The target is an HTH LytTR-type domain-containing protein from Enterococcus.

Target sequence: MRIKLFQEDALEEDRTEIYYREMTEQIEKVRQLLEDSVPQLFGLEDGEQVLLSLEEIFYIDTVDKKTFAYLRKQVYQIQGSLTFLESALSKHGFCRISKANIVNIQQIERVKSEANMRLKVVLNNQEELVISRYYRKIFQNYLKKVRGILHD

Starting antibody Fv, numbered sequentially along each chain: VH: QVQLVQSGAEVKKPGASVKVSCKASGYNSTLQDINWMRQAPGQGLEWMGWIMKERDKTTYADKFQGRVTFTLDTSISTAYMELSRLRSDDTAVYYCARGPDQSRLGGQPFSIWGQGTLVTVSS VL: DVVMTQSPLSLPVTLGQPASISCRSSQSLLDLSGKNYLHWYLQKPGQSPQLLIYLASNRASGVPDRFSGSGSGTDFTLKISRVEAEDVGVYYCMQDFQIRNTFGQGTKLEIK

Predicted starting complex, target first:
């Protein structure tokens, strides 16, 4: 990606223009960073797009190369890989907990220890997700970071 | 409008299995999340579980875990509930139900019900 | 699982009089967005259940305005301002706050 900066004293506000050949996840990440806003996540329902509230999402998973967002009573297919979504949503309380799952920590009621150094997440609706052995430290570090922010 | 039409009454012996069908018909018959309930004679409603349209994902009530299986055949807009190792206390009317097609009306669970299927388990 | 307790279990009412049914949950049904996942159903004699009230206080389509729901958290009430003959049946509250749903025991409304 080539970057050129131009100083224009006559501007009423700073602006950014992005020129690209194809819309990619990389270009989307840059756009989201520059907007300094909550990412807009759209669910697909019967050919229509529905704007999803991030706070209402319990978790995200991938099955057969399709990505799904799980709300309390609805499931929507969404765009993006788990790798992209992990990065895009990390500032909004979403943490990857396995190869196939991202959880919204705001929807976690409690965390329990399991055999073989795994953890079990119990969500506010009593659904359970497994944090795999590899992701255990990643999850614990994520919680420490979030708790450190809340502590001052 | 949308109708859920269930298979007919069944009589089974203890230890057998039963498979109840629930077909969406009439209006734009796209399957949604399907819930299964039952009602023993003179008793209240009991939720058995549900299956999600998008992923064939199931959640079962603890009481039925290991004995019940839900499936969907979206090609014919039909959901199935199979209950195994039947006992006399499984005698009940079994219902399927779903929410409306429009998720924006959300939070309206079980707005559309099947007519019910009587399953009688007797020796 | 969430236990749903209805009161009364039997409710004889004179035609034209108000009726009130209580539903209490063993846990709060209020989510982070302020929604109460509590719903009311009526099962008329010989019929499948029908949705009356969703999310504690919203009337389903086609439900007369004499039906109203109220409450939050753990305590909920269904009211009928003036009971009509067609209101006879068993009323159920139901929670879908948790992944495993539960019904109340039912309240049988009869005309005395």
């Amino acid at each position: 990606m080539r970057i050129k900066l131009f100083q224009e004293d006559a501007l009423e506000e700073d602006r950014t223009e992005i020129y690209y050949r194809e819309m990619t996840e990389q270009i989307e990440k840059v756009r989201q960073l520059l907007e300094d806003s909550v990412p807009q996540l759209f669910g697909l329902e019967d050919g229509e797009q529905v704007l999803l509230s991030l706070e209402e999402i319990f978790y995200i998973d991938t099955v057969d190369k399709k990505t799904f967002a799980y709300l309390r009573k609805q499931v929507y297919q969404i765009q993006g890989s788990l790798t992209f979504l992990e990065s895009a949503l990390s500032k909004h309380g979403f943490c990857r907990i396995s190869k196939a799952n991202i959880v919204n920590i705001q929807q976690i009621e409690r965390v329990k220890s399991e055999a073989n150094m795994r953890l079990k997440v119990v969500l506010n609706n009593q659904e359970e997700l497994v944090i795999s052995r590899y992701y255990r430290k990643i999850f614990q570090n994520y919680l420490k970071k979030v708790r450190g922010i809340l502590h001052d | 409008q949308v109708q859920l039409v269930q298979s007919g009454a069944e009589v089974k012996k203890p230890g057998a299995s039963v498979k109840v069908s629930c077909k969406a018909s009439g209006y734009n018959s796209t399957l949604q999340d399907i819930n299964w309930m039952r009602q023993a004679p003179g008793q209240g409603l009991e939720w058995m579980g549900w299956i999600m349209k998008e992923r064939d994902k199931t959640t079962y009530a603890d009481k039925f875990q290991g004995r019940v299986t839900f499936t969907l055949d979206t090609s014919i807009s039909t959901a199935y509930m199979e209950l195994s190792r039947l006992r006399s206390d499984d005698t009940a009317v079994y219902y399927c139900a779903r929410g409306p097609d429009q998720s924006r009306l959300g939070g309206q669970p079980f707005s559309i019900w099947g007519q019910g299927t009587l399953v009688t388990v007797s020796s | 699982d969430v236990v749903m307790t209805q009161s009364p279990l039997s409710l004889p009412v004179t035609l034209g009089q108000p009726a009130s049914i209580s539903c209490r949950s063993s846990q709060s049904l209020l989510d982070l967005s302020g929604k109460n996942y509590l719903h009311w159903y009526l099962q008329k004699p010989g019929q499948s259940p029908q949705l009356l009230i969703y999310l504690a206080s919203n009337r389903a389509s086609g439900v007369p305005d004499r039906f109203s729901g109220s409450g939050s958290g753990t305590d909920f009430t269904l009211k009928i301002s003036r009971v009509e003959a067609e209101d006879v049946g068993v009323y159920y509250c139901m929670q879908d706050f948790q992944i495993r749903n539960t019904f109340g025991q039912g309240t049988k409304l009869e005309i005395k």

All structures and binding changes described here are computed predictions, not experimental observations.

## Variant 1: aromatic rings

The substitutions are heavy-chain R55->Y and K57->Y, with light-chain F97->W. R55 forms a salt bridge with target D61, hydrogen-bonds to Y70 and lies against V63, F68 and Y70. K57 engages target E127 and Y59, and F97 meets target R72. Predicted affinity falls sharply. The complex cannot be modelled reliably, but removing two positive charges opposite acidic residues is a likely cause.

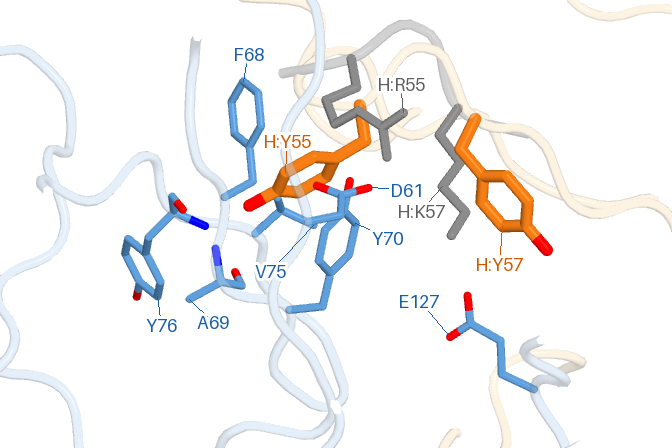
Heavy-chain R55->Y and K57->Y on the parent's pose, with old side chains gray, new ones orange, and target residues including D61 and E127 blue. Only one of the repeated predictions is pictured each time, with dashes for its possible hydrogen bonds; only those that persist from model to model count as bonds in the text.

## Variant 2: added positive charge

Heavy-chain G107->R and light-chain D31->K alter residues that graze target Q74 and R72, respectively. Light-chain I99->L replaces a residue that rests against target E127 and shares a backbone hydrogen bond with N125. The set is predicted to be severely damaging. No dependable structure emerges, though K31 might repel target R72.

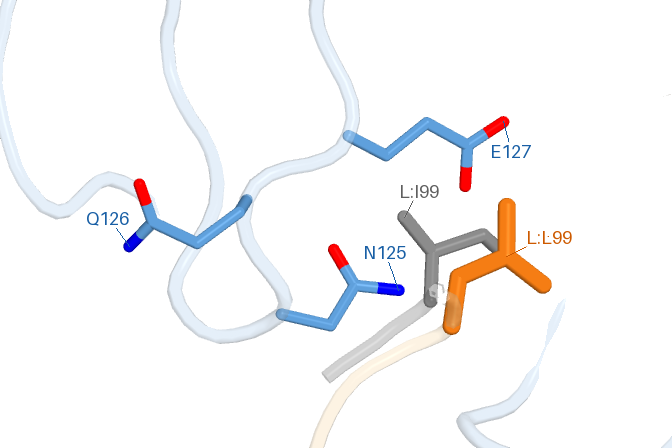
Light-chain I99->L on the parent's pose, beside target N125, Q126 and E127.

## Variant 3: glycines and a leucine

Heavy-chain S103->G removes a hydroxyl bonded to target E45. Light-chain Q98->G and I99->L alter the residues lining target N125 to E127. Predicted affinity is lower. G98 gains a backbone bond to target K73 and L99 keeps its own to N125, but the pair's packing and the bonds to E45 disappear, probably outweighing the gains.

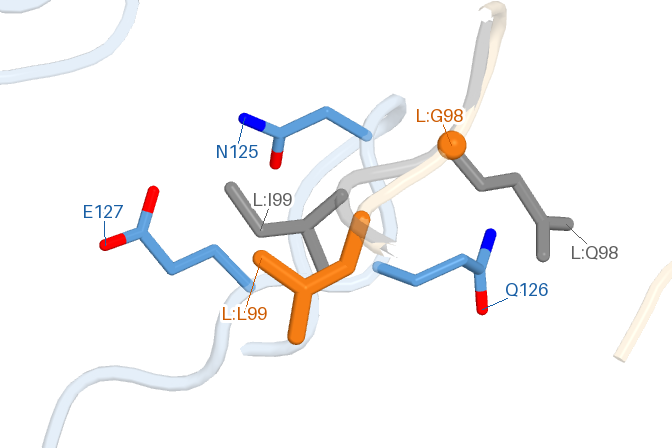
Light-chain I99->L and Q98->G beside target N125, Q126 and E127.

## Variant 4: opposite charges

Heavy-chain W50->E accompanies light-chain D31->R and F97->Y. W50 has no consistent partner, while D31 and F97 border target R72. The combination is predicted to weaken binding greatly. The antibody docks differently: E50 pairs with target K73, R31 bonds to target N124, and Y97 disengages. The new contacts seem a poor exchange for the original arrangement.

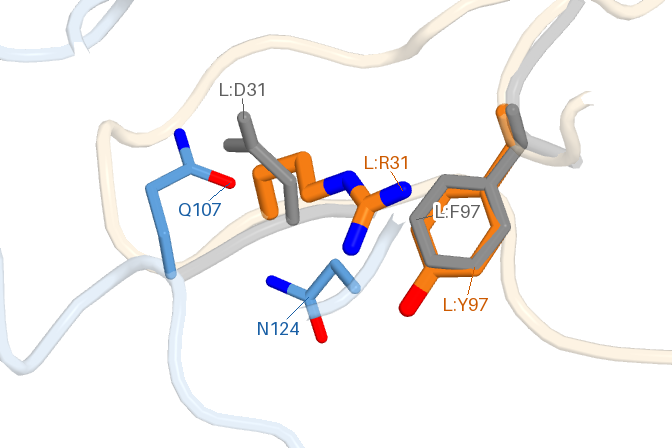
Light-chain F97->Y and D31->R near target Q107 and N124, with the parent overlaid on the new pose.

## Variant 5: acids beside an arginine

Light-chain D31->E and F97->D change neighbors of target R72, and light-chain I99->A shortens the side chain against target E127. Predicted affinity is far lower, and the binding geometry is uncertain. Offering R72 a carboxylate may not make up for lost nonpolar surface.

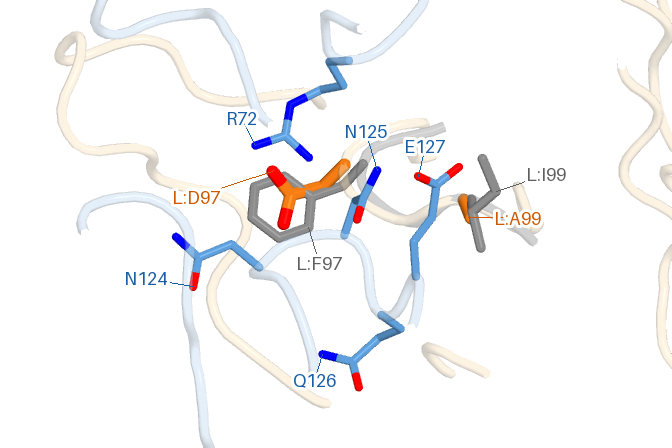
Light-chain F97->D and I99->A near target R72, N125 and E127.

## Variant 6: glancing contacts

Heavy-chain R104->N joins light-chain S33->G and N101->D. The old residues only brush the target, at V50, E55/E56 and K73, respectively. Together the substitutions are predicted to impair binding. D101 gains a salt bridge to target K73, while N104 and G33 make no lasting contact. These small losses do not clearly explain the result.

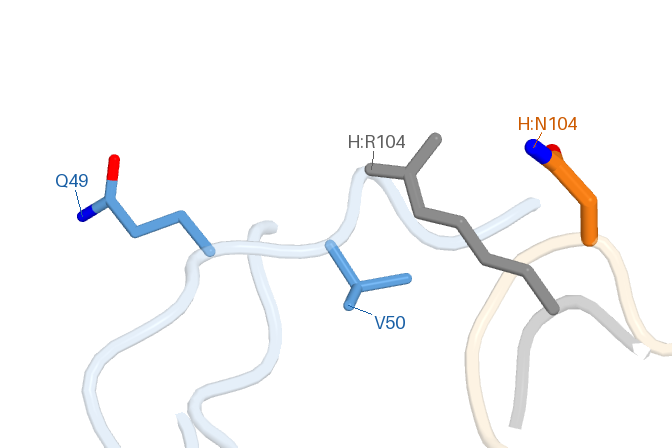
Heavy-chain R104->N near target Q49 and V50.

## Variant 7: light-chain loops

Light-chain K35->H, Y37->E and I99->L affect a salt bridge to target E56 and packing against target R72 and E127, respectively. Predicted affinity drops steeply. The new contacts cannot be assigned, but losing a lysine and adding an acid plausibly suits the region around target E56 poorly.

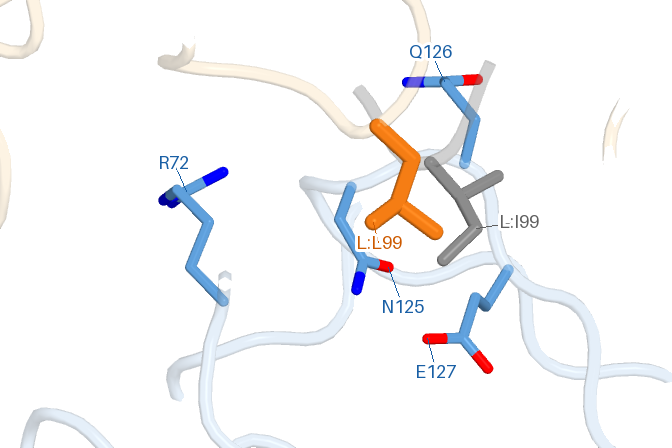
Light-chain I99->L near target R72, N125 and E127.

## Variant 8: shorter side chains in CDR-H2

Heavy-chain R55->K and K57->S replace the partners of target D61 and E127, while light-chain N101->D returns beside target K73. This is predicted to be highly damaging. K55 reaches target Y59 and Y70 but does not pair with D61, S57 is disengaged, and D101 again bridges to target K73. A positive charge at heavy-chain 55 thus appears insufficient; arginine's reach and flat guanidinium group may matter too.

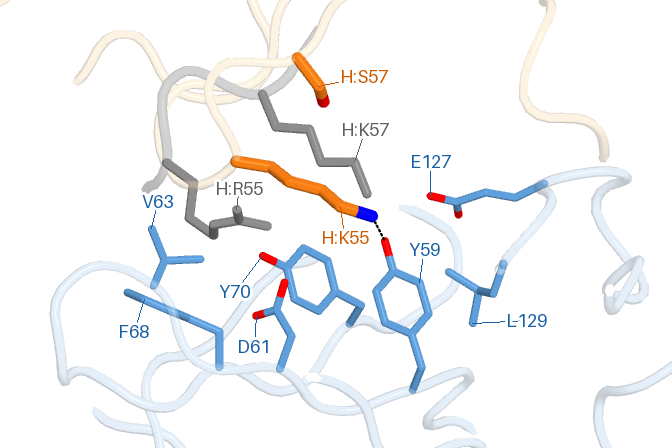
Heavy-chain R55->K and K57->S among target Y59, D61, Y70 and E127.

## Variant 9: threonine, lysine and tyrosine

Heavy-chain E54->T and Q102->K come with light-chain F97->Y. E54 lies against target F68, Q102 skims target E45, and F97 holds target R72 through packing and a backbone bond. Predicted affinity rises, and this variant becomes the parent.

T54 touches target F68 and V75. K102 forms a salt bridge with target E45 and hydrogen-bonds to V75 and Y76, while Y97 preserves the contacts with target R72. Nearby, heavy-chain L105 settles against target V50 and L52. Removing an acid from a nonpolar patch and placing a base near a glutamate could both help, although neither is tested alone.

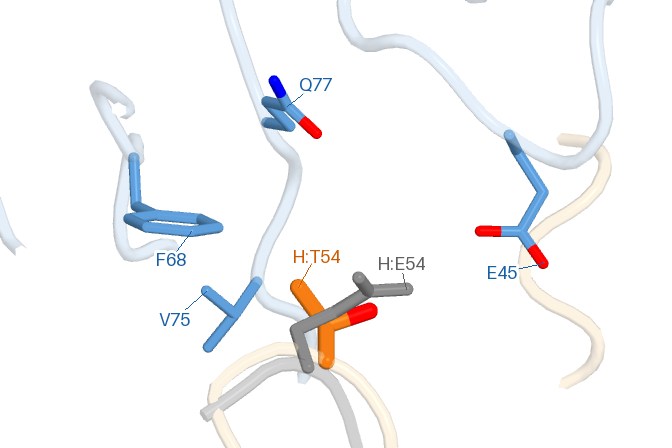
Heavy-chain E54->T beside target F68 and V75.

## Variant 10: tryptophan and two acids

Heavy-chain R55->W replaces the partner of target D61, and light-chain Y37->E and Y97->D replace the rings against target R72. Predicted affinity is much lower than the new parent's. No trustworthy placement is found; losing the salt bridge and both rings together is a plausible explanation.

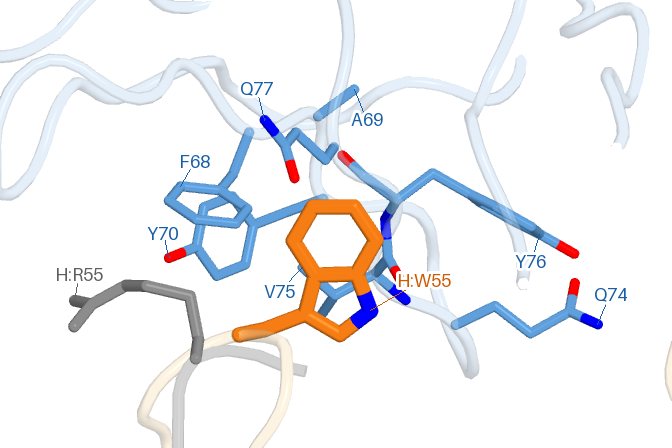
Heavy-chain R55->W on the parent's pose, near target F68, Y70 and V75.

## Variant 11: exchanging lysines

Heavy-chain K102->I and light-chain K35->N remove the charges paired with target E45 and E56, while heavy-chain S103->L alters a faint contact with target V50. The variant is predicted to weaken binding. I102 still lies against target E45 and Y76, but L103 and N35 find no stable partners. The two missing salt bridges probably contribute.

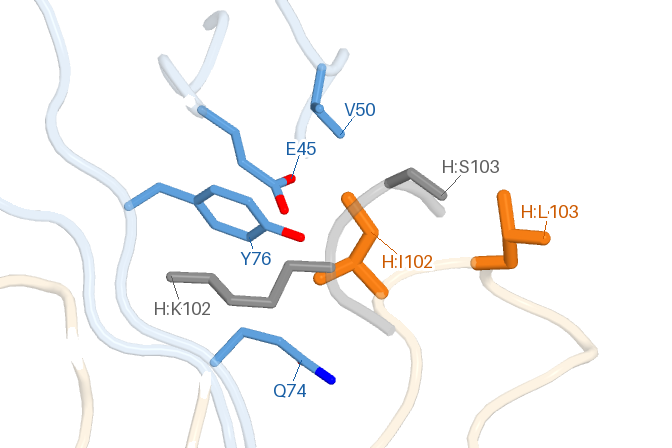
Heavy-chain K102->I and S103->L near target E45 and Y76, with the parent overlaid on the new pose.

## Variant 12: aliphatic side chains

Heavy-chain R104->L and L105->V accompany light-chain Y37->A. R104 bonds through its backbone to target Q74, L105 covers target V50, L52 and Y76, and Y37 leans on target R72 and K73. The substitutions are predicted to be tolerated, with little change, and the parent is retained. L104 keeps the backbone bond, V105 meets target L71 and Y76, and A37 loses contact. New interactions elsewhere with target Q74 and Q107 may compensate.

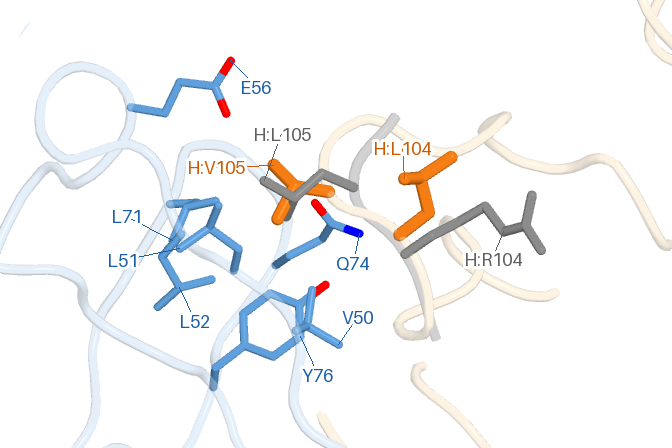
Heavy-chain L105->V and R104->L near target V50, L71, Q74 and Y76.

## Variant 13: similar shapes

Light-chain D31->N, Y37->H and I99->L alter a marginal contact with target R72, a ring against R72 and K73, and the link to N125 and E127. Predicted affinity falls. H37 keeps only target R72, and L99 loses the backbone bond to target N125. Several heavy-chain hydrogen bonds to the target also vanish, suggesting that conservative substitutions can disturb the wider fit.

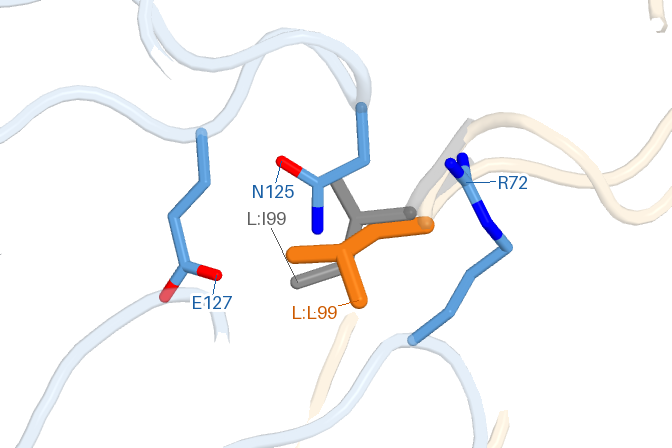
Light-chain I99->L with target R72, N125 and E127.

## Variant 14: polar replacements

Heavy-chain P100->Q changes a residue lightly touching target K73 and Q74. Light-chain Y97->E and I99->N replace side chains resting against target R72 and E127. This is predicted to impair binding severely. The geometry is unresolved, but lost packing and a loop freed from proline's constraint could both contribute.

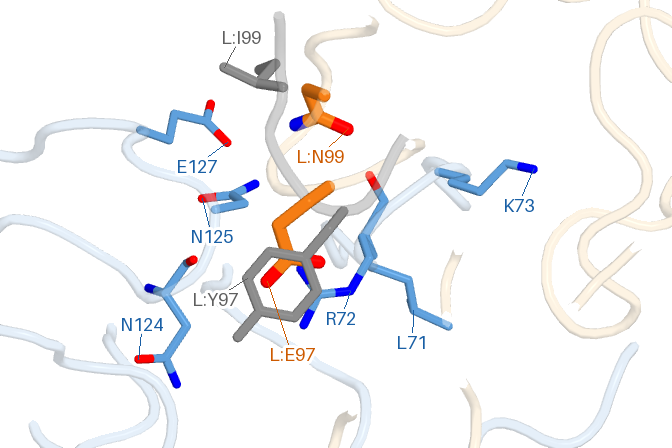
Light-chain I99->N and Y97->E on the parent's pose, near target R72, N125 and E127.

## Variant 15: an acid, a ring and a base

Heavy-chain S103->D and L105->Y alter residues beside target V50, and light-chain Y97->K replaces a ring against target R72. Predicted affinity is essentially unchanged, so the parent stays. D103 makes a backbone bond to target Q74, Y105 turns to target E56, and heavy-chain K102 gains a salt bridge to target E48. K97 retains the backbone bond to target R72, suggesting that the ring is dispensable when other contacts compensate.

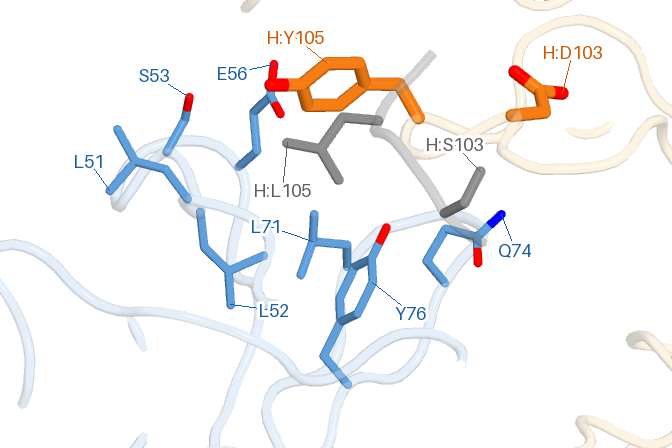
Heavy-chain L105->Y and S103->D near target L52, E56 and Q74.

## Variant 16: amides and a branched side chain

Heavy-chain D33->N and M52->I join light-chain Q98->N. D33 just reaches target K73, M52 touches target V75, and Q98 lies along target N125 and Q126. The set is predicted to strengthen binding and is carried forward.

N33 hydrogen-bonds to the backbone of target K73, I52 contacts target Q74 and V75, and N98 keeps target Q126. Heavy-chain Q32 gains a bond to target D46, although heavy-chain K102 loses its salt bridge to target E45. An amide can donate a hydrogen bond where a carboxylate cannot, and isoleucine may fit this surface more closely, but their contributions cannot be separated.

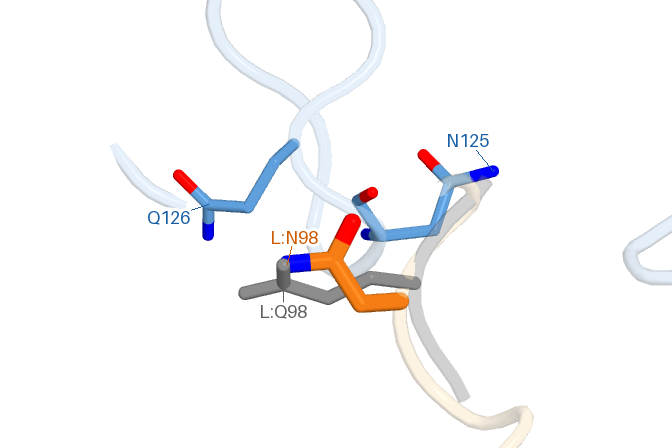
Light-chain Q98->N beside target N125 and Q126.

## What the predictions favor

Variant 16 is the best design, with far higher predicted affinity than the start. It carries heavy-chain D33->N, M52->I, E54->T and Q102->K, and light-chain F97->Y and Q98->N.

Final sequence: VH: QVQLVQSGAEVKKPGASVKVSCKASGYNSTLQNINWMRQAPGQGLEWMGWIIKTRDKTTYADKFQGRVTFTLDTSISTAYMELSRLRSDDTAVYYCARGPDKSRLGGQPFSIWGQGTLVTVSS VL: DVVMTQSPLSLPVTLGQPASISCRSSQSLLDLSGKNYLHWYLQKPGQSPQLLIYLASNRASGVPDRFSGSGSGTDFTLKISRVEAEDVGVYYCMQDYNIRNTFGQGTKLEIK

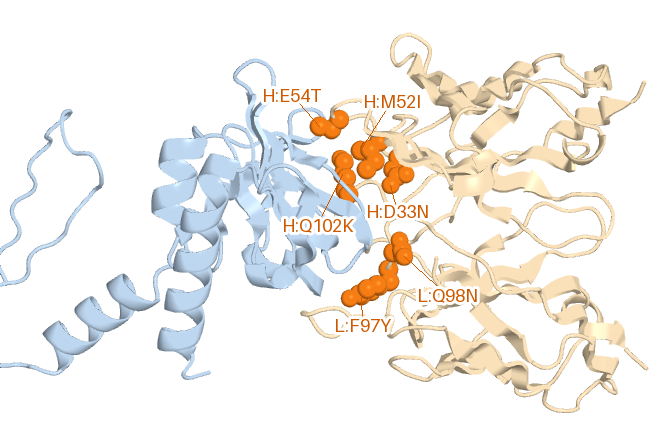
The final complex, with the target pale blue, the antibody pale orange and substituted side chains as orange spheres.

The predictions favor basic side chains opposite the target's acids. In the final model, heavy-chain K53, R55, K57 and R104 pair with target D46, D61, E127 and E48, respectively, and light-chain K35 pairs with target E56. They also favor, as a group, compact uncharged residues at heavy-chain 52 and 54 against target V75 and F68, an amide at heavy-chain 33, and lysine at heavy-chain 102.

The light chain is best modelled with backbone bonds from position 97 to target R72 and from isoleucine 99 to target N125. Tyrosine suits light-chain 97, and lysine can be tolerated there. Heavy-chain 103 to 105 and light-chain 37 allow some variation in suitable combinations.

The predictions argue against replacing heavy-chain R55 or K57, replacing light-chain D31, K35 or I99, and placing acids at light-chain 37, 97 or 101, even with target R72 or K73 nearby. Because every variant combines substitutions, these preferences are inferred from patterns across the series.